Side-chain swaps in a minibinder against a DOMON-like domain-containing protein

The starting design is a 65-residue minibinder that lays two helices across the strands of its target, a DOMON-like domain-containing protein. All structures and binding effects described here are computed, and none has been measured.

Target sequence: MASYELSAFDRFHAVSVVGAIEQQAPHTLNVGFWIRDPNQLIVWPQEVAAHPRQDFLWEETCFEIFVGVHDEDYYREINLSPSQAWQSYQFEEYRYPESMPPLAAYDIELNHLKRTHYGLNVSLDLGQFMQQHRLKWANLYLGLTAVLKTKEGMQYYAMQHSGKSADFHNKRDWLHQF

Starting binder sequence: KEMSSDIAFAVRVVRSIKKNSSVESRGGDSNETRKTILEIMLLYIDDLDEDEKKLFYDLLKEEEE

A model of the two together, with the target as the first chain:
Amino acid sequence: MASYELSAFDRFHAVSVVGAIEQQAPHTLNVGFWIRDPNQLIVWPQEVAAHPRQDFLWEETCFEIFVGVHDEDYYREINLSPSQAWQSYQFEEYRYPESMPPLAAYDIELNHLKRTHYGLNVSLDLGQFMQQHRLKWANLYLGLTAVLKTKEGMQYYAMQHSGKSADFHNKRDWLHQF
Amino acid sequence: KEMSSDIAFAVRVVRSIKKNSSVESRGGDSNETRKTILEIMLLYIDDLDEDEKKLFYDLLKEEEE
Repeated sequence: MASYELSAFDRFHAVSVVGAIEQQAPHTLNVGFWIRDPNQLIVWPQEVAAHPRQDFLWEETCFEIFVGVHDEDYYREINLSPSQAWQSYQFEEYRYPESMPPLAAYDIELNHLKRTHYGLNVSLDLGQFMQQHRLKWANLYLGLTAVLKTKEGMQYYAMQHSGKSADFHNKRDWLHQF
Repeated sequence: KEMSSDIAFAVRVVRSIKKNSSVESRGGDSNETRKTILEIMLLYIDDLDEDEKKLFYDLLKEEEE
């Protein structure tokens, strides 16, 4: 298990975000996001029944997991809404294909997704993705990000911001190794 | 049941932060970041209701033994 403080691109410090990552054999990924928002700046989307797949979750407060593969260009993006909606996208390389919405992936399954009063807890099954590509945990690396819709505007949180703009698809910023 | 699962996960996070103060290879971790994460977790714990707090501390104590 490892924990990371996420930081806003724009030097916004009014909200603190922590992500924790736990692998569980054989293919389960557990992630928790913890939020400290003492001034109640975050706008939370309304909770929906069940866990529907929805596109464009990043237009509201949304937590994201990027699953990269060492020495390969392809990756997965998982979007997780406090509303309980979610989506998984597949990319062959940096932001490709360029379709909007991105191409959905069906090789990552949601075990559970829960809005907590401190943030969001998720459990993902990576089994189909890892088995189809003959991957072990050591082949993977992980990025954690968040889009926070605040009363003062949108803020983009990540483990690291190496680029000149907020860009969650920069693989150099996906810092977690297994 | 779901609340219990969430509290158990929070317990594991707190233990990991305390235990890993001398352990390498946790990308991006530093002493300052570790301190910040622990402070956020403690504030979260203080905001739990009394039943949730009791469960958290009971689970934390069980693993210390």

On the binder's first helix, Phe9 sits among target Met1, Glu22, Asn30, Val31, Gly32, Trp34 and Asn121, and Val13 rests on target Met1, Ala20 and Trp34. Salt bridges flank them, from binder Asp6 to target Lys114 and from binder Arg12 to target Glu22. On the second helix, Ile37 and Ile40 meet target Val18, while Met41 and Tyr44 lean on target Trp34. Each variant is built on the running best, initially this design, and swapped residues always belong to the binder.

For the variant combining Arg12 to Lys with Thr36 to Arg, we would expect binding to be weaker than the running best's. Lys12 keeps the salt bridge to target Glu22, and the new arginine forms one with target Glu5, which threonine only rested against. It also reaches target Ser16 and Val18 as binder Ile40 loses both. The arginine may displace useful packing, but the effects of the two swaps cannot be separated.

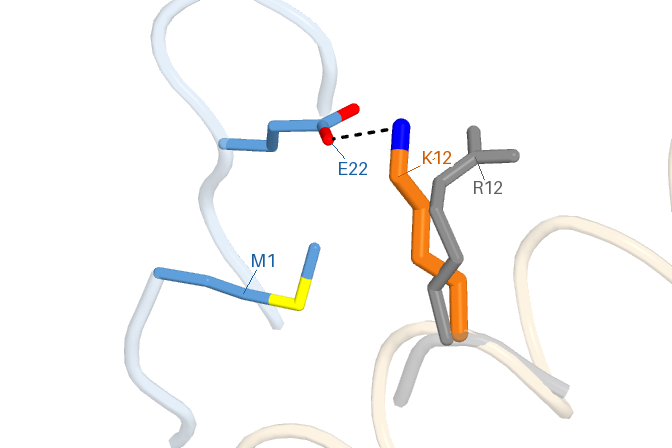
Arg12 to Lys beside target Met1 and Glu22, with the old side chain gray, the new one orange and target residues blue. These views use one predicted model apiece and draw its polar contacts as dashes; the description keeps to bonds found in a majority of the models.

The predicted affinity class for Asn20 to Ile is compromised. Neither side chain makes a lasting target contact from this loop position, and the only gain, between binder Ile40 and target Trp34, does not explain the decline.

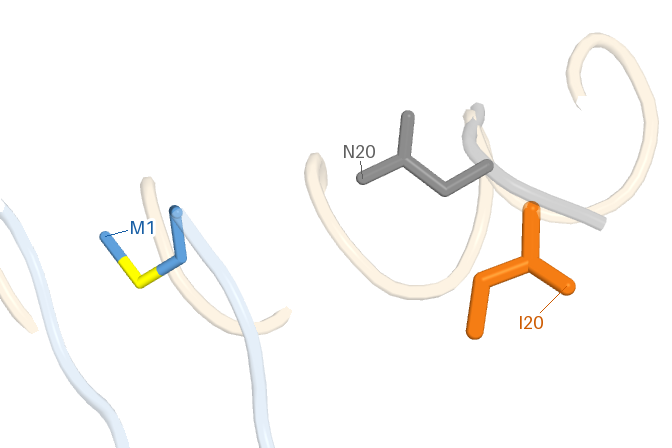
Asn20 to Ile, shown with target Met1.

The Ile37 to Lys variant is a keeper, predicted to bind the target better. Lysine retains isoleucine's packing against target Ser3, Tyr4 and Val18 and adds hydrogen bonds to the backbone and side chain of that serine. Its hydrocarbon stem probably does the old job while its amino group reaches polar partners. Elsewhere, binder Asp47 gains a hydrogen bond to target His117. Lys37 is carried forward.

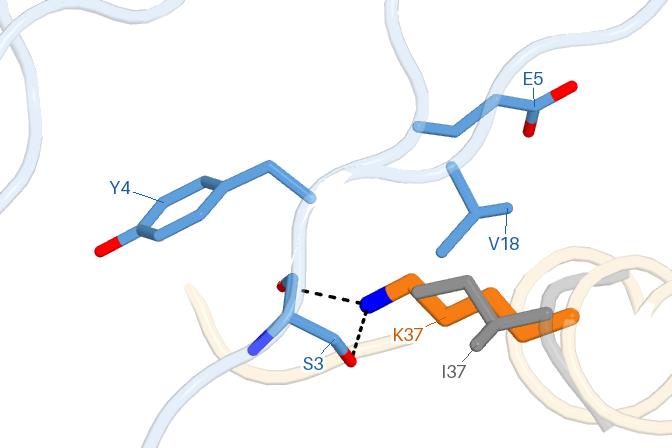
Ile37 to Lys among target Ser3, Tyr4, Glu5 and Val18.

Modelled engagement of the target by the Arg12 to His variant wanes sharply. Arginine lies against target Glu22 and forms a salt bridge with it, whereas the histidine variant cannot be placed reliably. Histidine is shorter and mostly uncharged at neutral pH, so loss of that pairing is a plausible cause.

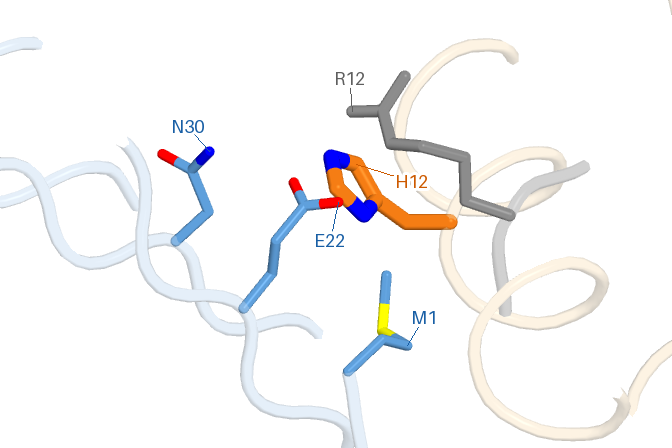
Arg12 to His, laid onto the earlier design's pose, with target Met1, Glu22 and Asn30.

Ser16 to Tyr is predicted to make the binder hold the target much as before. Serine touches target Met1 and hydrogen-bonds to its backbone, while tyrosine gives up that bond and spreads over target Met1, Ala2 and Ser3. The broader packing may just offset the lost bond. The running best keeps its serine.

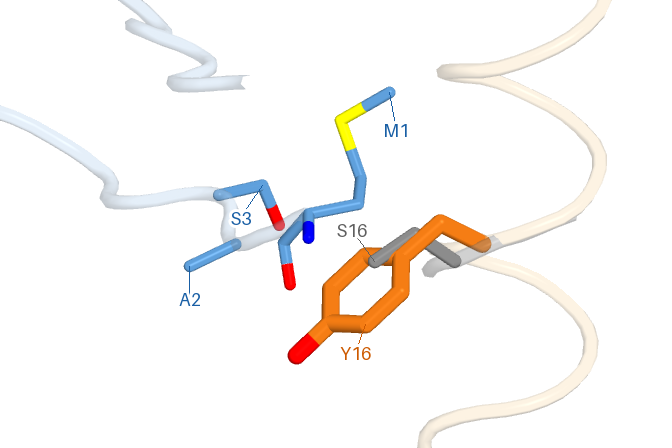
Ser16 to Tyr beside target Met1, Ala2 and Ser3.

The model suggests that Ile17 to Thr together with Leu43 to Asp leaves affinity far lower than before. Locally both look reasonable: Thr17 hydrogen-bonds to target Ser3, which isoleucine only grazed, and Asp43 adds a salt bridge to leucine's former contact with target Arg36. However, hydrogen bonds disappear between binder Lys37 and the target Ser3 side chain, and between binder Asp47 and target His117. New polar contacts may thus come at the expense of existing ones, though this variant cannot show which swap is responsible.

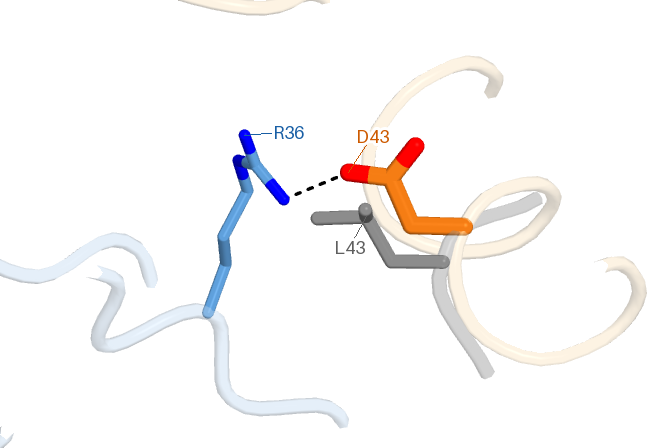
Leu43 to Asp beside target Arg36.

For the Phe9 to Glu variant, we would expect binding to be much weaker than the running best's. The phenyl ring spans a broad patch that includes target Val31, Gly32 and Trp34, and with glutamate no dependable binding pose emerges. The swap probably removes central packing and puts a charge where it is poorly hydrated, close to target Glu22.

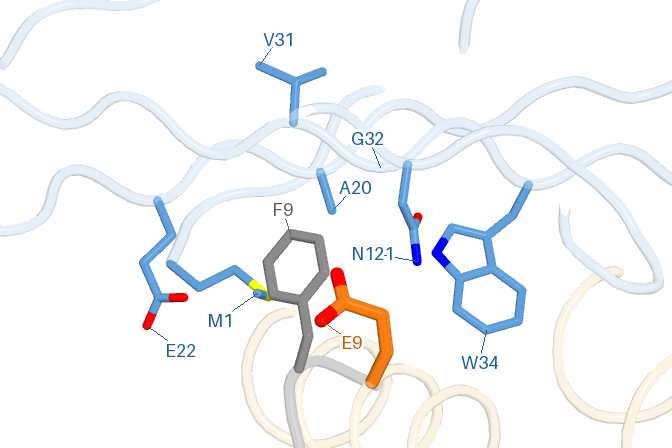
Phe9 to Glu among target Met1, Ala20, Glu22, Val31, Gly32, Trp34 and Asn121.

For Glu2 to Leu, predicted affinity is classed as improved. Glutamate only brushes target Lys114 in the running best, whereas leucine settles against both that lysine and target Thr116, whose hydrocarbon portions seem to suit a nonpolar neighbour. Binder Asp6 meanwhile exchanges its salt bridge with target Lys114 for a hydrogen bond to target His112. Leu2 joins Lys37 in the running best.

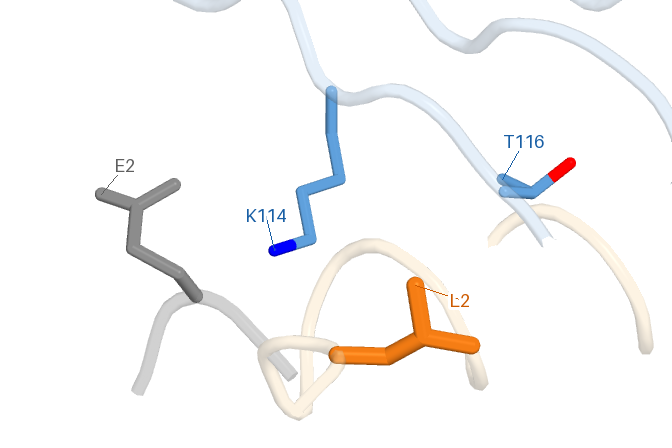
Glu2 to Leu with target Lys114 and Thr116, the old binder laid onto the new pose.

The variant with Ile17 to Thr alone is one to drop, as it is predicted to bind far worse. Isoleucine hardly reaches target Ser3, yet replacing it leaves the complex without a trustworthy arrangement. So slight a contact does not explain the loss. Ile17 may instead support the binder's own fold, a role that the smaller, polar threonine would fill poorly.

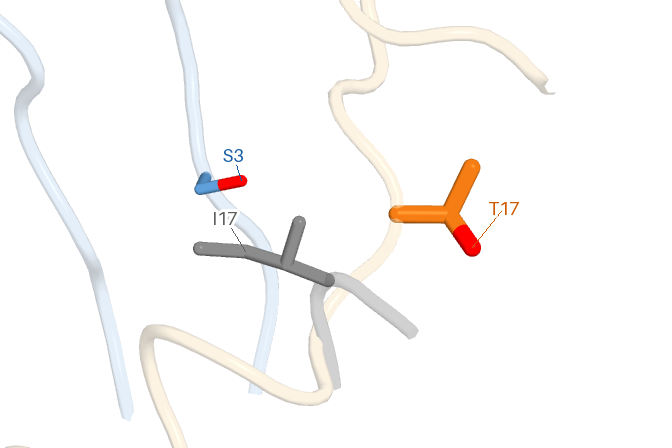
Ile17 to Thr near target Ser3.

With Phe9 to Lys, computed engagement of the target falls steeply. The ring again gives way to a charged side chain, and again the binder cannot be positioned with confidence. Since both charges fare badly, even with target Glu22 nearby as a possible lysine partner, the patch seems to need a broad nonpolar surface.

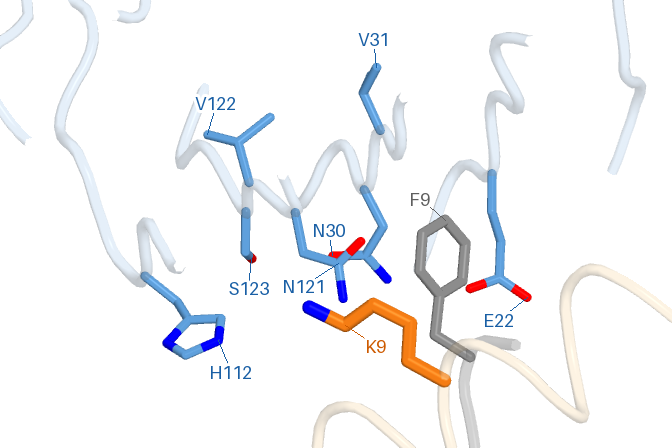
Phe9 to Lys, laid onto the earlier design's pose, with target residues including Glu22, Asn30, Val31 and Asn121.

Tyr44 to Val makes little difference to how well the binder is predicted to bind. Tyrosine lies against target Trp34 and Thr116, and valine against target Trp34, Arg36 and Tyr118. The shared tryptophan contact suggests that a smaller nonpolar group can serve here. The running best retains Tyr44.

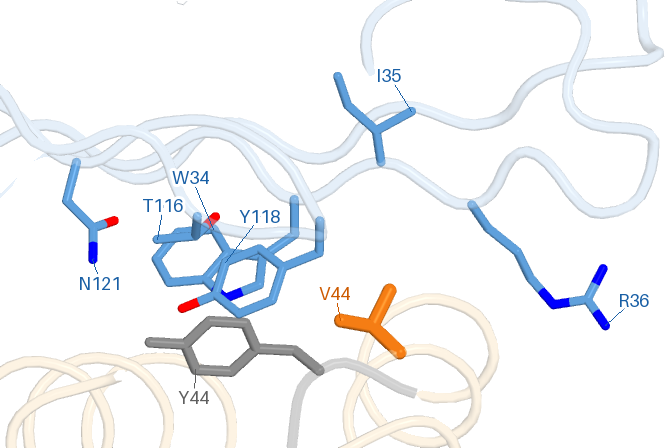
Tyr44 to Val with target residues including Trp34, Arg36, Thr116 and Tyr118.

The model suggests that pairing Lys1 to Ser with Ile17 to Thr leaves affinity much lower than before. Serine loses lysine's glancing contact with target Lys114. Thr17 again hydrogen-bonds to target Ser3 while binder Lys37 loses its bond to that side chain, so the two may compete. The threonine swap is the likelier cause, having already been damaging by itself.

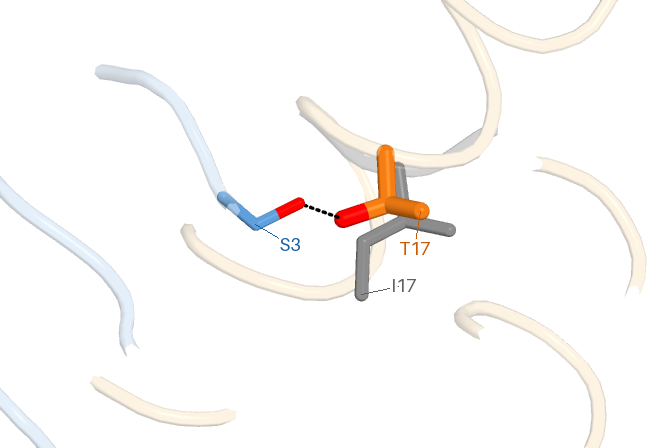
Ile17 to Thr in the paired variant, with target Ser3.

For the Ile40 to Glu variant, we would expect far weaker binding than the running best's. Isoleucine covers target Ser16, Val18 and Trp34, whereas glutamate offers only a hydrogen bond to the serine. The binder shifts, and its Phe9 loses contact with target Trp34. A carboxylate appears ill suited to this largely nonpolar surface, with effects that reach the other helix.

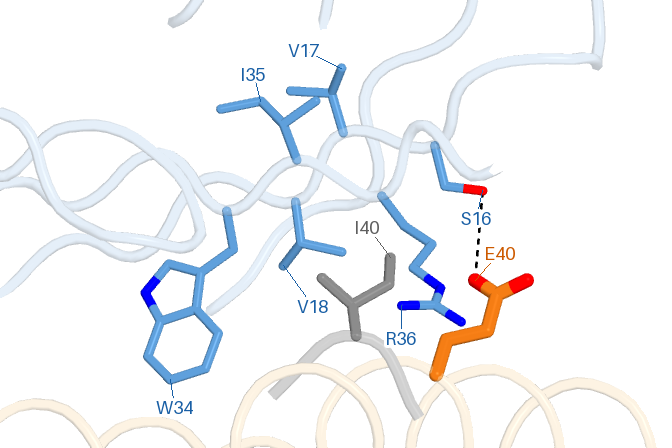
Ile40 to Glu facing target Ser16, Val17, Val18, Trp34, Ile35 and Arg36.

Asp47 to Val puts predicted affinity in the compromised class. Aspartate rests against target His117 and hydrogen-bonds to it. The valine side chain cannot make that bond and meets target Arg36 and Tyr118 instead. The pose moves, separating binder Val13 from target Trp34, so the aspartate may help hold the helices in register.

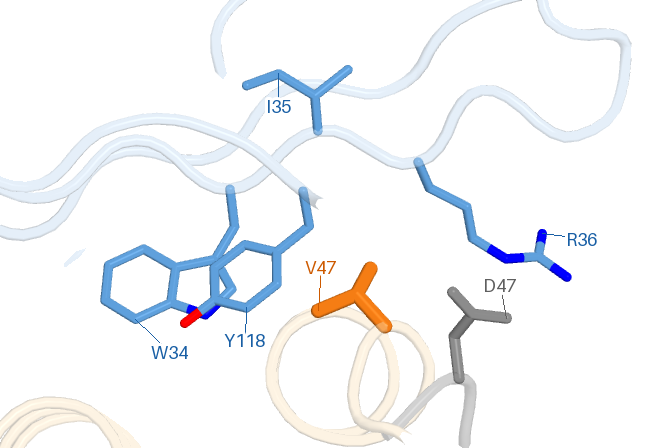
Asp47 to Val with target Trp34, Ile35, Arg36 and Tyr118, the old binder laid onto the new pose.

The variant with Lys1 to Ser alone brings no real gain or loss in predicted binding. Either residue merely skims target Lys114, and no other contact changes. This supports attributing the earlier paired loss to Thr17. Lys1 stays in the running best.

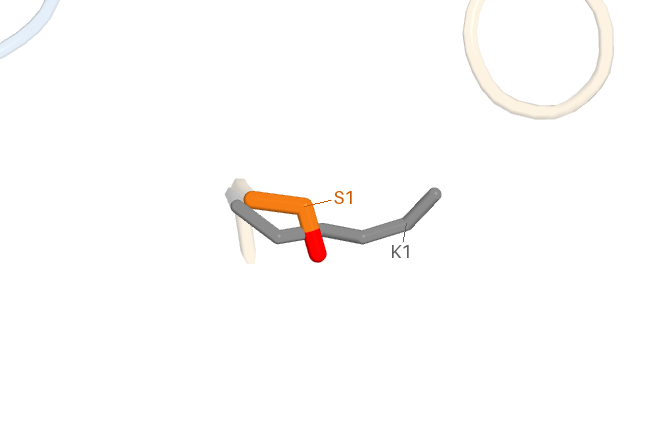
Lys1 to Ser, with no target residue close enough to be drawn.

With Asp6 to Leu and Ile40 to Val together, modelled engagement of the target intensifies. Leu6 replaces aspartate's hydrogen bonds to target His112 and Asn121 with packing against target Lys114 and Asn121. Val40 keeps target Val18 and Trp34 and trades target Ser16 for Ile35. Binder Phe9 also reaches target Ala20, while binder Ser16 loses its hold on target Met1. Leucine may be easier to bury than aspartate, and valine may let the helix settle differently, but neither can be credited separately. Both are carried forward.

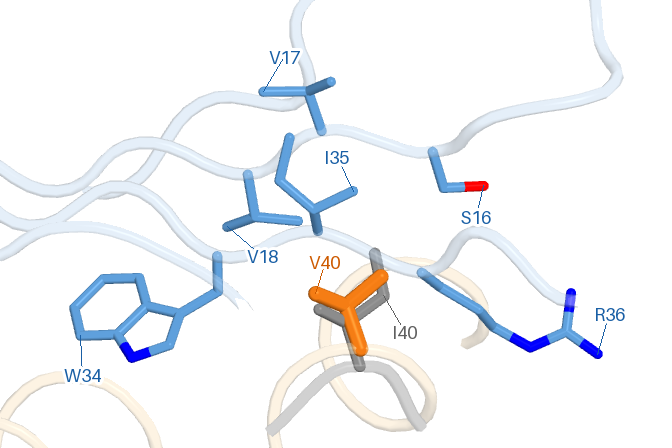
Ile40 to Val facing target Ser16, Val17, Val18, Trp34, Ile35 and Arg36.

Ser16 to Arg is predicted to make the binder grip the target far less well. Serine now makes only marginal contact with target Met1 and Ala2, and arginine does little more with target Met1 and Ser3. Binder Phe9 loses target Asn30, but these small changes do not account for so large a drop. Tyrosine was tolerated in an earlier design, so charge is a likelier problem than bulk alone.

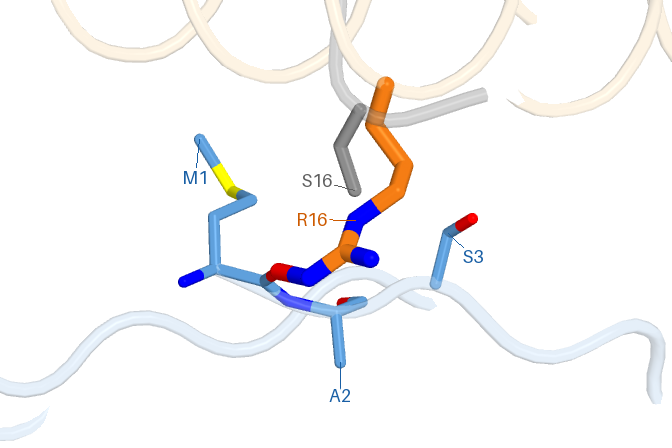
Ser16 to Arg near target Met1, Ala2 and Ser3.

The model suggests that Ile17 to Thr, made on the updated running best, again leaves affinity far lower. Isoleucine's faint contact with target Ser3 gives way to no stable contact, binder Phe9 loses target Asn30, and binder Asp47 loses its hydrogen bond to target His117. Threonine is thus unfavorable whether or not it bonds to target Ser3, which fits a structural role for Ile17 better than competition with binder Lys37.

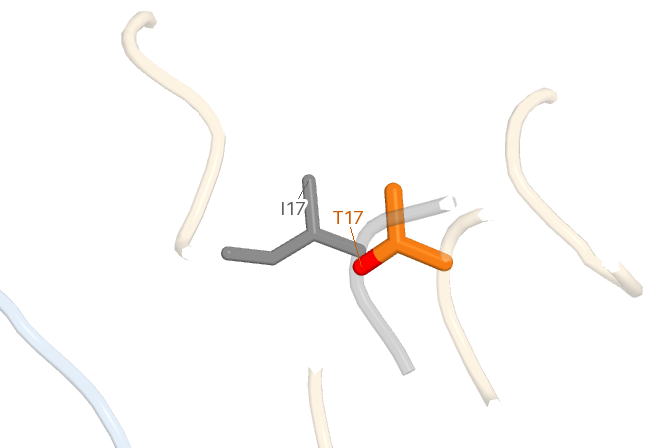
Ile17 to Thr, the old binder laid onto the new pose, with no target residue near enough to be drawn.

The best design overall carries Glu2 to Leu, Asp6 to Leu, Ile37 to Lys and Ile40 to Val. It is predicted to bind far better than the starting design, and its interface is modelled with confidence.

Final binder sequence: KLMSSLIAFAVRVVRSIKKNSSVESRGGDSNETRKTKLEVMLLYIDDLDEDEKKLFYDLLKEEEE

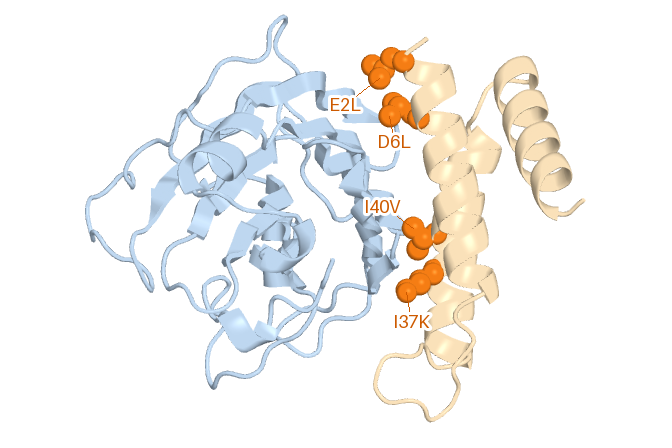
The whole final complex, with the target pale blue, the binder pale orange and side chains that differ from the start as orange spheres.

The predictions favor a nonpolar core around target Trp34, supplied by binder Phe9, Val13, Val40, Met41 and Tyr44. Binder position 9 prefers its aromatic ring to either charge, position 40 suits a branched aliphatic residue, and position 44 accepts tyrosine or valine. Leucines at binder positions 2 and 6 extend the packing toward target His112, Lys114 and Asn121, although Leu6 is assessed only alongside Val40.

Around that core, the favored polar links run from binder Arg12 to target Glu22, from binder Lys37 to target Ser3, and from binder Asp47 to target His117. In the binder, the predictions argue against charge at position 9, glutamate at 40, histidine at 12, arginine at 16, isoleucine at 20 and valine at 47. They also favor keeping isoleucine over threonine at 17, however little of the target it touches.